User: The target is a formylmethanofuran dehydrogenase subunit E domain-containing protein from Nitrososphaerota, possibly just one domain of it: MYESALDKILEEASILHSHVGPFLALGVKAGLRAIEVLGYEPFKMRAKLILTEKRVPYTCFADGVQFITGCTLGKGNIEIVEGSGFKAVFVLKPKVLELKVRSEVLDELENCKSGLEAEARRIMKASLYEFFEEKLLLE

The starting design is a nanobody: QWQLVESGGGLVQAGGSLRLSCTASGFTNQQNIRGWYRQTAGNEREWVAFILVNGITVYADSVKGRFTISRDNAKNTVYLQMNSLKPEDTAVYYCAAILDYTGPFSWGQGTPVTVSS

Predicted starting complex, target first:
């Protein structure tokens, strides 16, 4: 019952992104957690995304984050950089939330050759902690 | 202490409209997903509409285009505007507060809606 509502949220994100894939779903989940923990402040929150490579499909994560949090390139409150790991850092002072995608999840998705929409829907339904390591700090 | 209080239910003819309200009290700063469920006799509660913290709304297919969920954060209240009501919309309507990933954690008492033909 609640699971079909999660599918609808992912479908709403796909209006911006134009398809449904696992990295979009991860971005939506990261964004949902960020607004749950920090609050919804689309003009004050900042996001920094550190991606393994700054290319598709990894950058699809950014569309999910932007859709949910309102941290957008247009407002200048999201930054996307290439670096080690795969994580999102959300800042709404004094809180900082870090969500790092587990390396085994990245390995599995990189090797996934079919059923990407089904995997995206599974990601939405599964526990956040299956996919992310979470760290909350005060600055 | 969290409480959700629904109001606005009643008897209405098919094609009519009702507006349900759900006010949260005993709670000052929680931002969470708010939603409406409904239950008919012998069935599980089914979701009807959710409104996310960021204002995104999602609807069950059976109500999309007829029902509108909205919120007033200053009053800590969520509304369900129900238009073009059908007899199959007859149910007890429950408001809920929902944590992401864990589902509903708090429920109202329910407000009956009866749509007569």
């Amino acid at each position: 019952m609640y699971e079909s509502a999660l599918d609808k949220i992912l479908e709403e994100a796909s209006i911006l992104h134009s398809h449904v894939g696992p990295f979009l779903a991860l971005g939506v989940k990261a964004g949902l957690r960020a607004i749950e923990v920090l609050g919804y402040e689309p003009f004050k929150m900042r996001a920094k995304l550190i991606l393994t490579e700054k290319r598709v499909p990894y950058t699809c994560f950014a569309d999910g984050v932007q859709f949910i949090t309102g941290c957008t390139l247009g407002k200048g409150n999201i930054e996307i950089v290439e670096g080690s790991g795969f994580k999102a850092v959300f800042v709404l002072k004094p809180k900082v939330l870090e969500l790092k995608v587990r390396s085994e999840v990245l390995d599995e998705l990189e090797n996934c050759k079919s059923g990407l929409e089904a995997e995206a829907r599974r990601i939405m339904k599964a526990s956040l902690y299956e996919f992310f390591e979470e760290k909350l700090l005060l600055e | 202490q969290w409480q959700l209080v629904e109001s606005g239910g009643g008897l209405v003819q098919a094609g009519g409209s009702l507006r349900l309200s759900c006010t949260a009290s005993g709670f000052t700063n929680q931002q969470n997903i708010r939603g409406w469920y409904r239950q008919t006799a012998g069935n599980e509660r089914e979701w009807v509409a959710f409104i996310l913290v960021n204002g995104i709304t999602v609807y069950a297919d059976s109500v999309k285009g007829r029902f509108t969920i909205s919120r007033d954060n200053a009053k800590n209240t969520v509304y369900l505007q129900m238009n073009s009501l059908k007899p199959e919309d007859t149910a007890v309507y429950y408001c809920a507060a929902i944590l992401d990933y864990t589902g509903p954690f708090s429920w109202g008492q329910g407000t009956p809606v009866t749509v007569s033909s």

How does it sit on the target?

Model: All structures and outcomes here are predicted, not measured. Numbering runs sequentially along each chain, without an antibody scheme.

The nanobody covers a mostly helical surface. Its CDR2 loop touches target Y2, A5, K8, I9, Y40, F67 and I68, while CDR3 lies by target Y2, L32 and E36, and CDR1 reaches target G39. In the framework, W47 hydrogen-bonds to target S4, and D61 forms a salt bridge with target K8.

User: What does N54I do in the binder's CDR2?

Model: N54 rests against target Y40 and hydrogen-bonds to the backbone of target I68. The mutation is expected to reduce affinity greatly. No reliable pose emerges, possibly because isoleucine's side chain cannot supply that bond.

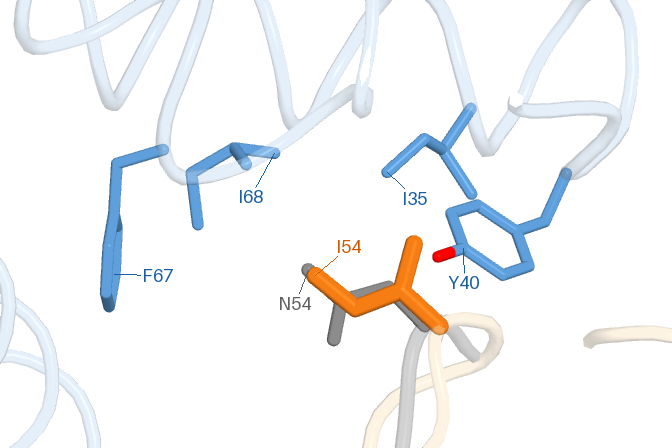
Binder N54I near target Y40 and I68, with the old side chain gray, the new one orange and target residues blue. These views use one predicted model apiece and draw its polar contacts as dashes; the description keeps to bonds found in a majority of the models.

User: And the smaller N54V?

Model: Valine replaces the same amide between target Y40 and I68, and it too is expected to reduce affinity sharply. The binder's placement is again uncertain, which suggests that isoleucine's size is not the main problem.

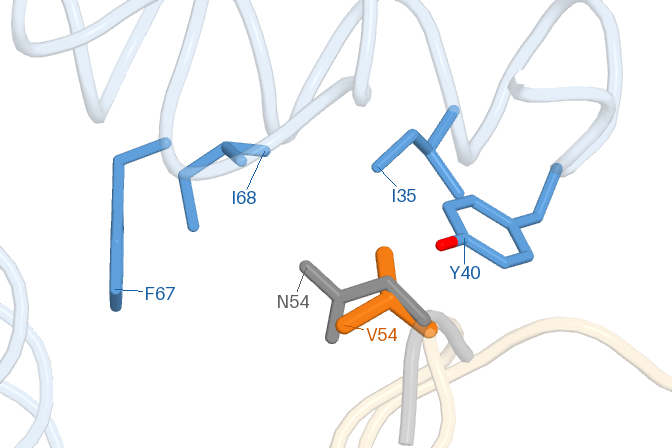
Binder N54V with target I35, Y40, F67 and I68.

User: What about N54D?

Model: Aspartate keeps the shape that asparagine presents to target Y40 and I68. A large drop in affinity is expected, with no dependable pose. A backbone carbonyl needs a hydrogen-bond donor, so the likely missing piece is asparagine's NH2 group.

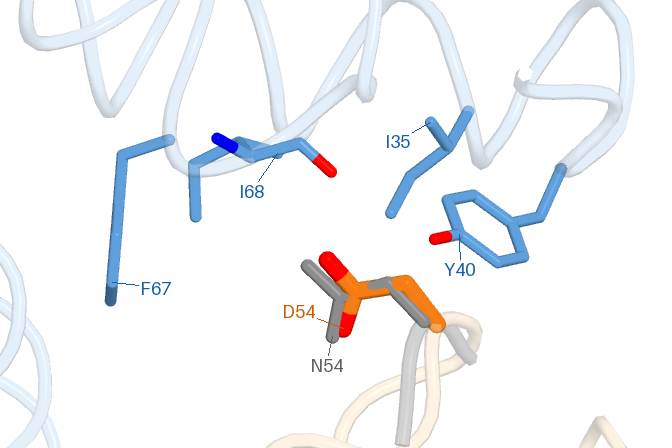
Binder N54D laid onto the parent's pose, beside target Y40 and I68.

User: How does I56R fare?

Model: I56, also in CDR2, lies against target F67. Affinity is expected to stay about the same, so the parent sequence stands. Arginine still touches F67, probably through its aliphatic stem. Binder N54 gains contact with target I35, while binder V53 and V58 lose target Y40 and I9, respectively.

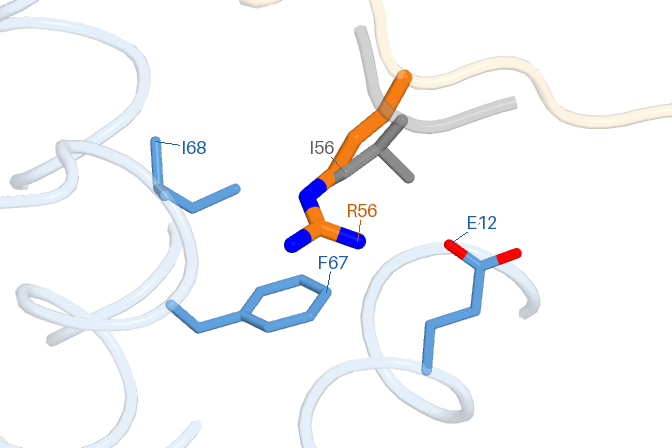
Binder I56R with target E12, F67 and I68.

User: What happens with D100A in CDR3?

Model: D100 sits close to another negative side chain, target E36. The mutation is expected to enhance affinity greatly, and this mutant becomes the parent sequence. A100 touches target L32, and its backbone hydrogen-bonds to target E36. Binder L99 now meets E36 too, binder Y101 reaches target R33, and the backbone of binder G103 bonds to target Y2. Removing the repulsion probably lets the whole loop settle against the helix.

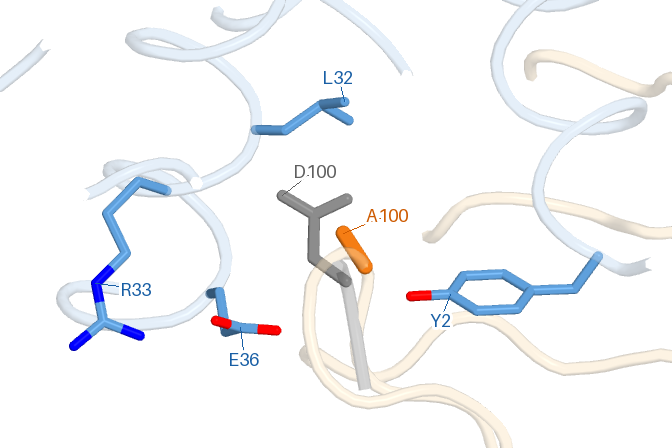
Binder D100A among target Y2, L32, R33 and E36.

User: And Q31R in CDR1?

Model: Q31 touches target E36 and G39 in this parent. Predicted affinity is essentially unchanged, and the mutation is not kept. Arginine retains both contacts and hydrogen-bonds to the backbone of target V37, but the nearby positive charge of target K95 may cancel that gain.

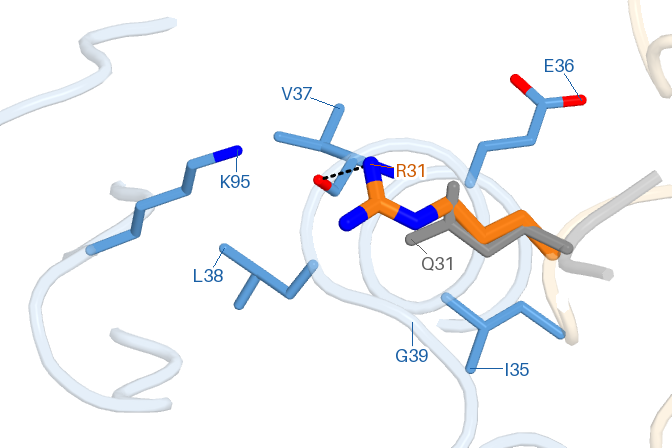
Binder Q31R with target E36, V37, G39 and K95.

User: What does L52P/V58A do?

Model: Both CDR2 residues contact target I9, and V58 also meets target K8. The pair is expected to reduce affinity severely, and no trustworthy pose results. Proline could distort the loop and alanine could leave a gap, but their effects cannot be separated.

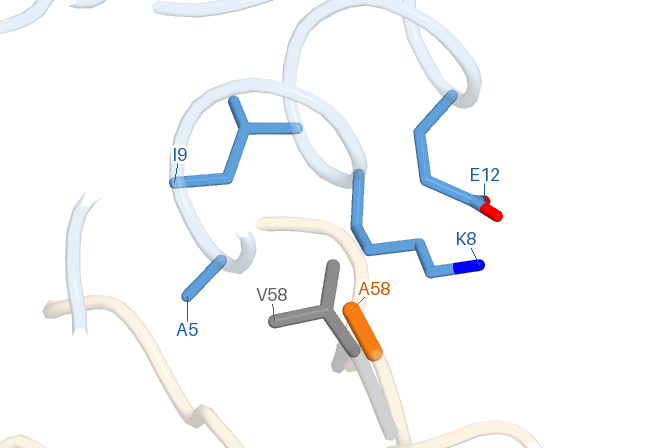
The binder's V58A mutation laid onto the parent's pose, near target K8 and I9.

User: How about L52Y/N54K?

Model: L52 touches target I9, while N54 engages target Y40 and I68. This mutant is expected to reduce affinity greatly. The binder shifts: tyrosine meets target L32 and I68, and lysine lies along target Y40 and I68, bonding to the backbone of target F67. Binder Q31, W47 and V58 lose target G39, A5 and I9, respectively. The larger side chains may together force a poorer fit.

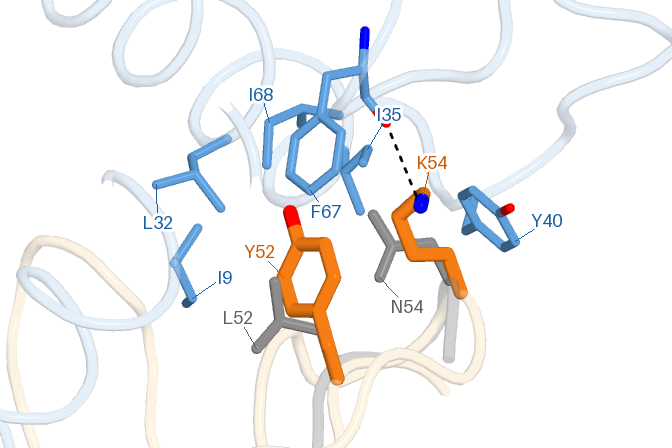
Binder L52Y/N54K with target I9, L32, Y40, F67 and I68.

User: What is predicted for I56H?

Model: In the current parent, I56 contacts both target E12 and F67. Histidine is expected to reduce affinity substantially. It keeps only F67, and binder Y101 loses target R33. Since arginine is tolerated in the starting design, a rigid polar ring may fit worse here than an aliphatic chain.

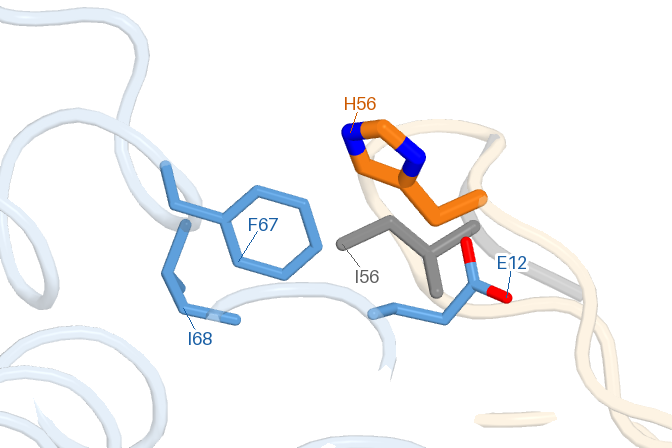
Binder I56H beside target E12, F67 and I68.

User: And L99D?

Model: L99, in CDR3, leans on target E36. A steep fall in affinity is expected. Aspartate puts a negative charge beside that glutamate, and the repulsion plausibly unsettles the loop. Binder Y101 loses target L32, binder G103 loses its bond to target Y2, and farther off, binder I56 loses target E12.

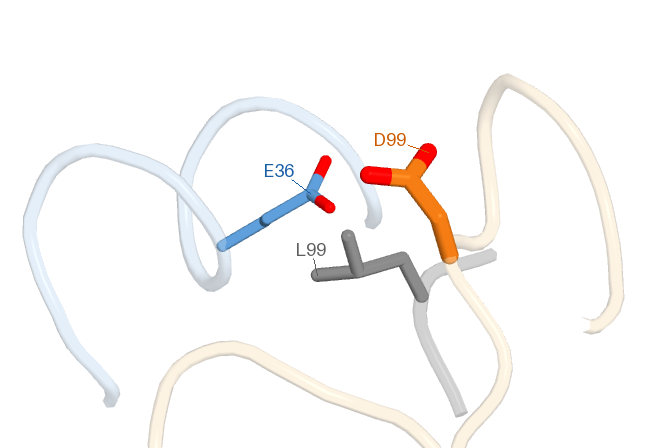
Binder L99D next to target E36.

User: What about Y101I/G103I?

Model: In CDR3, Y101 touches target K29, L32, R33 and L128 and hydrogen-bonds to K29's backbone, while G103's backbone bonds to target Y2. Together the mutations are expected to reduce affinity greatly. Both bonds disappear. I101 contacts target R33, L128 and Y129, and I103 only grazes target K125. Branched side chains may reshape the loop, though either mutation could be responsible.

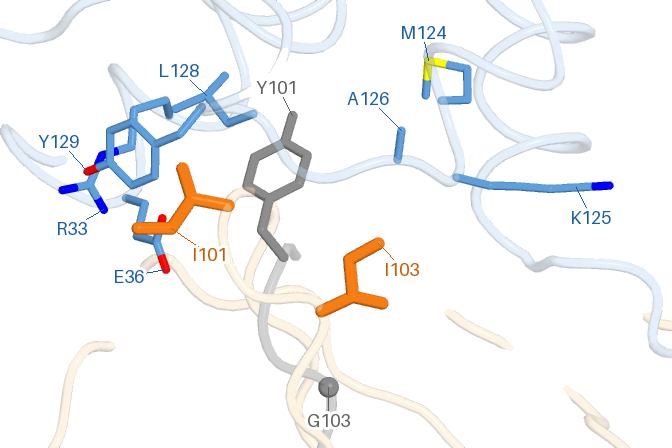
Binder Y101I/G103I with target R33, K125, L128 and Y129.

User: How does F50I/Y101Q fare?

Model: F50, in CDR2, covers target Y2 and A5, and Y101 spans target K29, L32, R33 and L128. The pair is expected to enhance affinity, and it joins D100A in the parent sequence. I50 keeps target Y2, while Q101 touches target L128 and hydrogen-bonds to its backbone. Binder I98 gains contact with target Y2 as binder G103 loses its bond there. The new bond or the repacking around Y2 may help, but neither mutation can be credited alone.

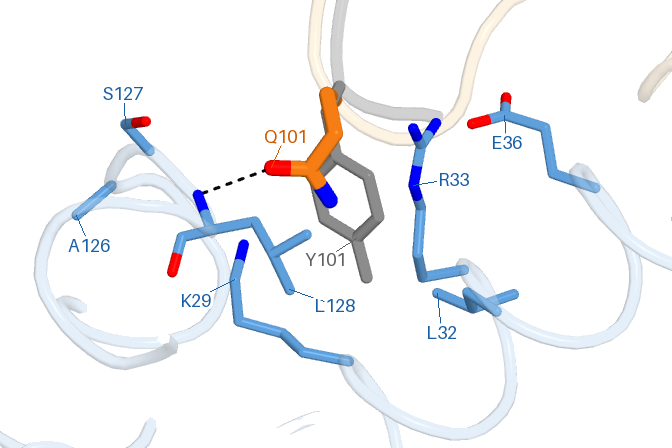
The binder's Y101Q mutation with target K29, L32, R33 and L128.

User: What does Q31R/I56H do to this parent?

Model: Q31 touches target G39, and I56 touches target E12 and F67. This mutant is expected to reduce affinity. Arginine bonds to the backbones of target V37 and L38, and binder Q30 and N54 gain bonds to the backbones of target Y40 and F67, respectively. Histidine again loses target E12 and is the likelier cause, judging from the single mutants.

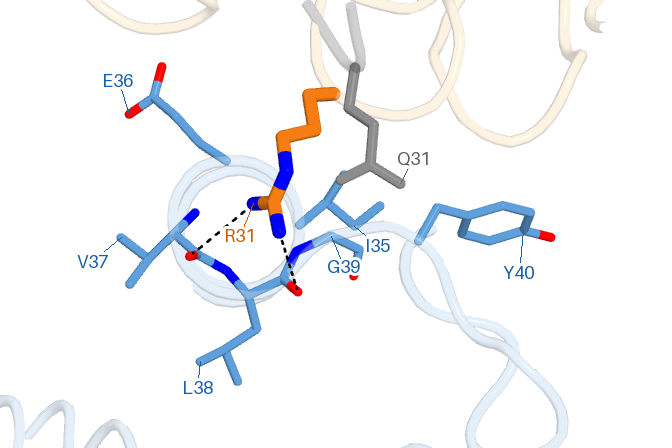
The binder's Q31R mutation near target V37, L38, G39 and Y40.

User: And N54H?

Model: N54 still rests on target Y40 and bonds to the backbone of target I68. The mutation is expected to reduce affinity sharply. Histidine touches both residues but makes no such bond, suggesting that a donor helps only when it has the right reach and orientation.

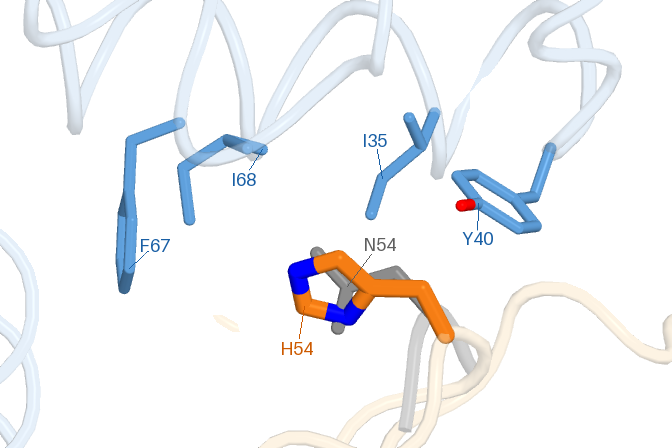
Binder N54H with target I35, Y40, F67 and I68.

User: What happens with P104S?

Model: P104, in CDR3, sits against target Y2. Serine is expected to reduce affinity greatly and makes no lasting target contact. Binder I50 trades target Y2 for A5, and binder W47 loses its bonds to target M1 and S4, although binder Q101 gains target R33 and E36. Proline probably both stiffens the loop and supports the target's tyrosine ring.

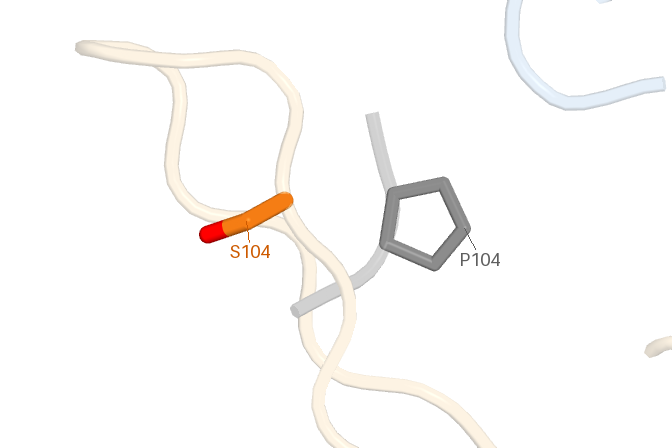
Binder P104S with the parent laid onto the new pose, and no target residue near enough to draw.

User: How about Q31R/V58L?

Model: Q31 meets target G39, and V58 lies across target K8 and I9. Expected affinity holds about level, so the parent sequence stays. Leucine preserves both of valine's contacts, suggesting room for a slightly larger aliphatic group. Arginine again combines a bond to the backbone of target V37 with possible repulsion from target K95.

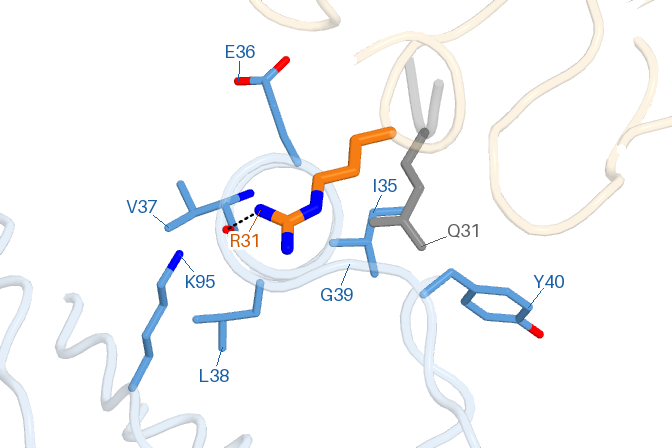
The binder's Q31R mutation beside target V37, G39 and K95.

User: And A100L/P104V?

Model: In this parent, A100 touches target L32 and bonds through its backbone to target Y2, which P104 also contacts. The pair is expected to reduce affinity heavily. Leucine keeps L32 but loses the bond, and valine finds no stable contact. Binder I50 again swaps target Y2 for A5, binder W47 loses its bond to target M1, and binder L99 leaves target E36, while binder Q101 gains target R33. The resemblance to P104S points toward the missing proline, though leucine may contribute.

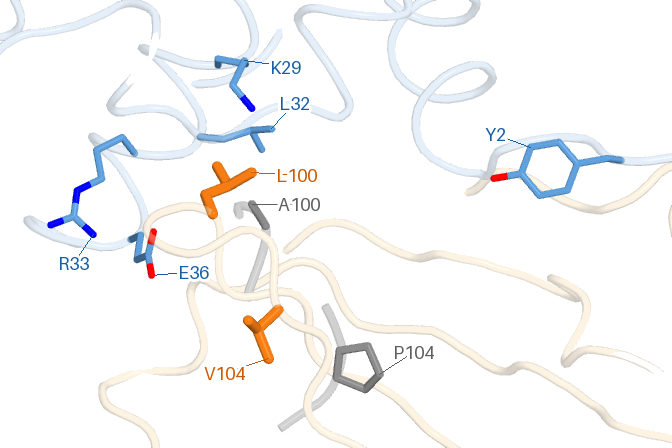
Binder A100L/P104V with target Y2, L32, R33 and E36.

User: Which design is best overall?

Model: F50I/D100A/Y101Q has a confidently modelled interface and is expected to enhance affinity greatly over the start: QWQLVESGGGLVQAGGSLRLSCTASGFTNQQNIRGWYRQTAGNEREWVAIILVNGITVYADSVKGRFTISRDNAKNTVYLQMNSLKPEDTAVYYCAAILAQTGPFSWGQGTPVTVSS

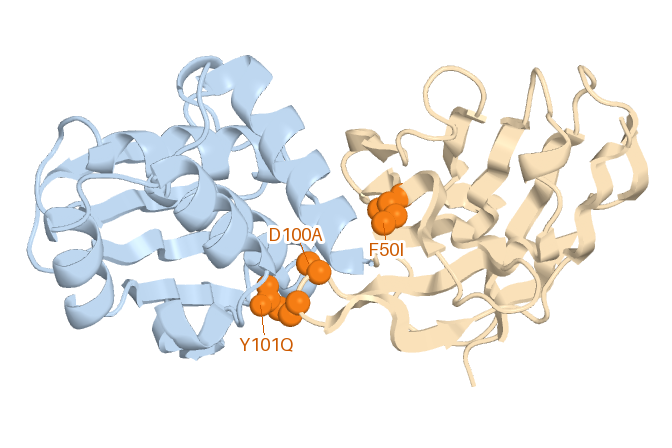
The whole complex, with the target pale blue, the binder pale orange and the side chains of F50I/D100A/Y101Q as orange spheres.

User: What does this target want from a binder?

Model: The predictions favor a CDR3 without negative charge near target E36, with nonpolar L99 and small A100 against that helix. They favor surrounding target Y2 with binder I50, I98 and especially P104. Binder Q101, bonding to the backbone of target L128, is supported only in combination with I50.

In CDR2, they favor asparagine at 54 for its bond to the backbone of target I68, and aliphatic side chains at 52, 56 and 58 against target I9, F67 and K8. Binder V53, W47 and D61 also contribute contacts, though no mutant tests them.

The changes to avoid are acids at binder 99 or 100, histidine at 56, and replacement of N54 or P104. Arginine at binder 31 adds hydrogen bonding without any predicted gain in affinity.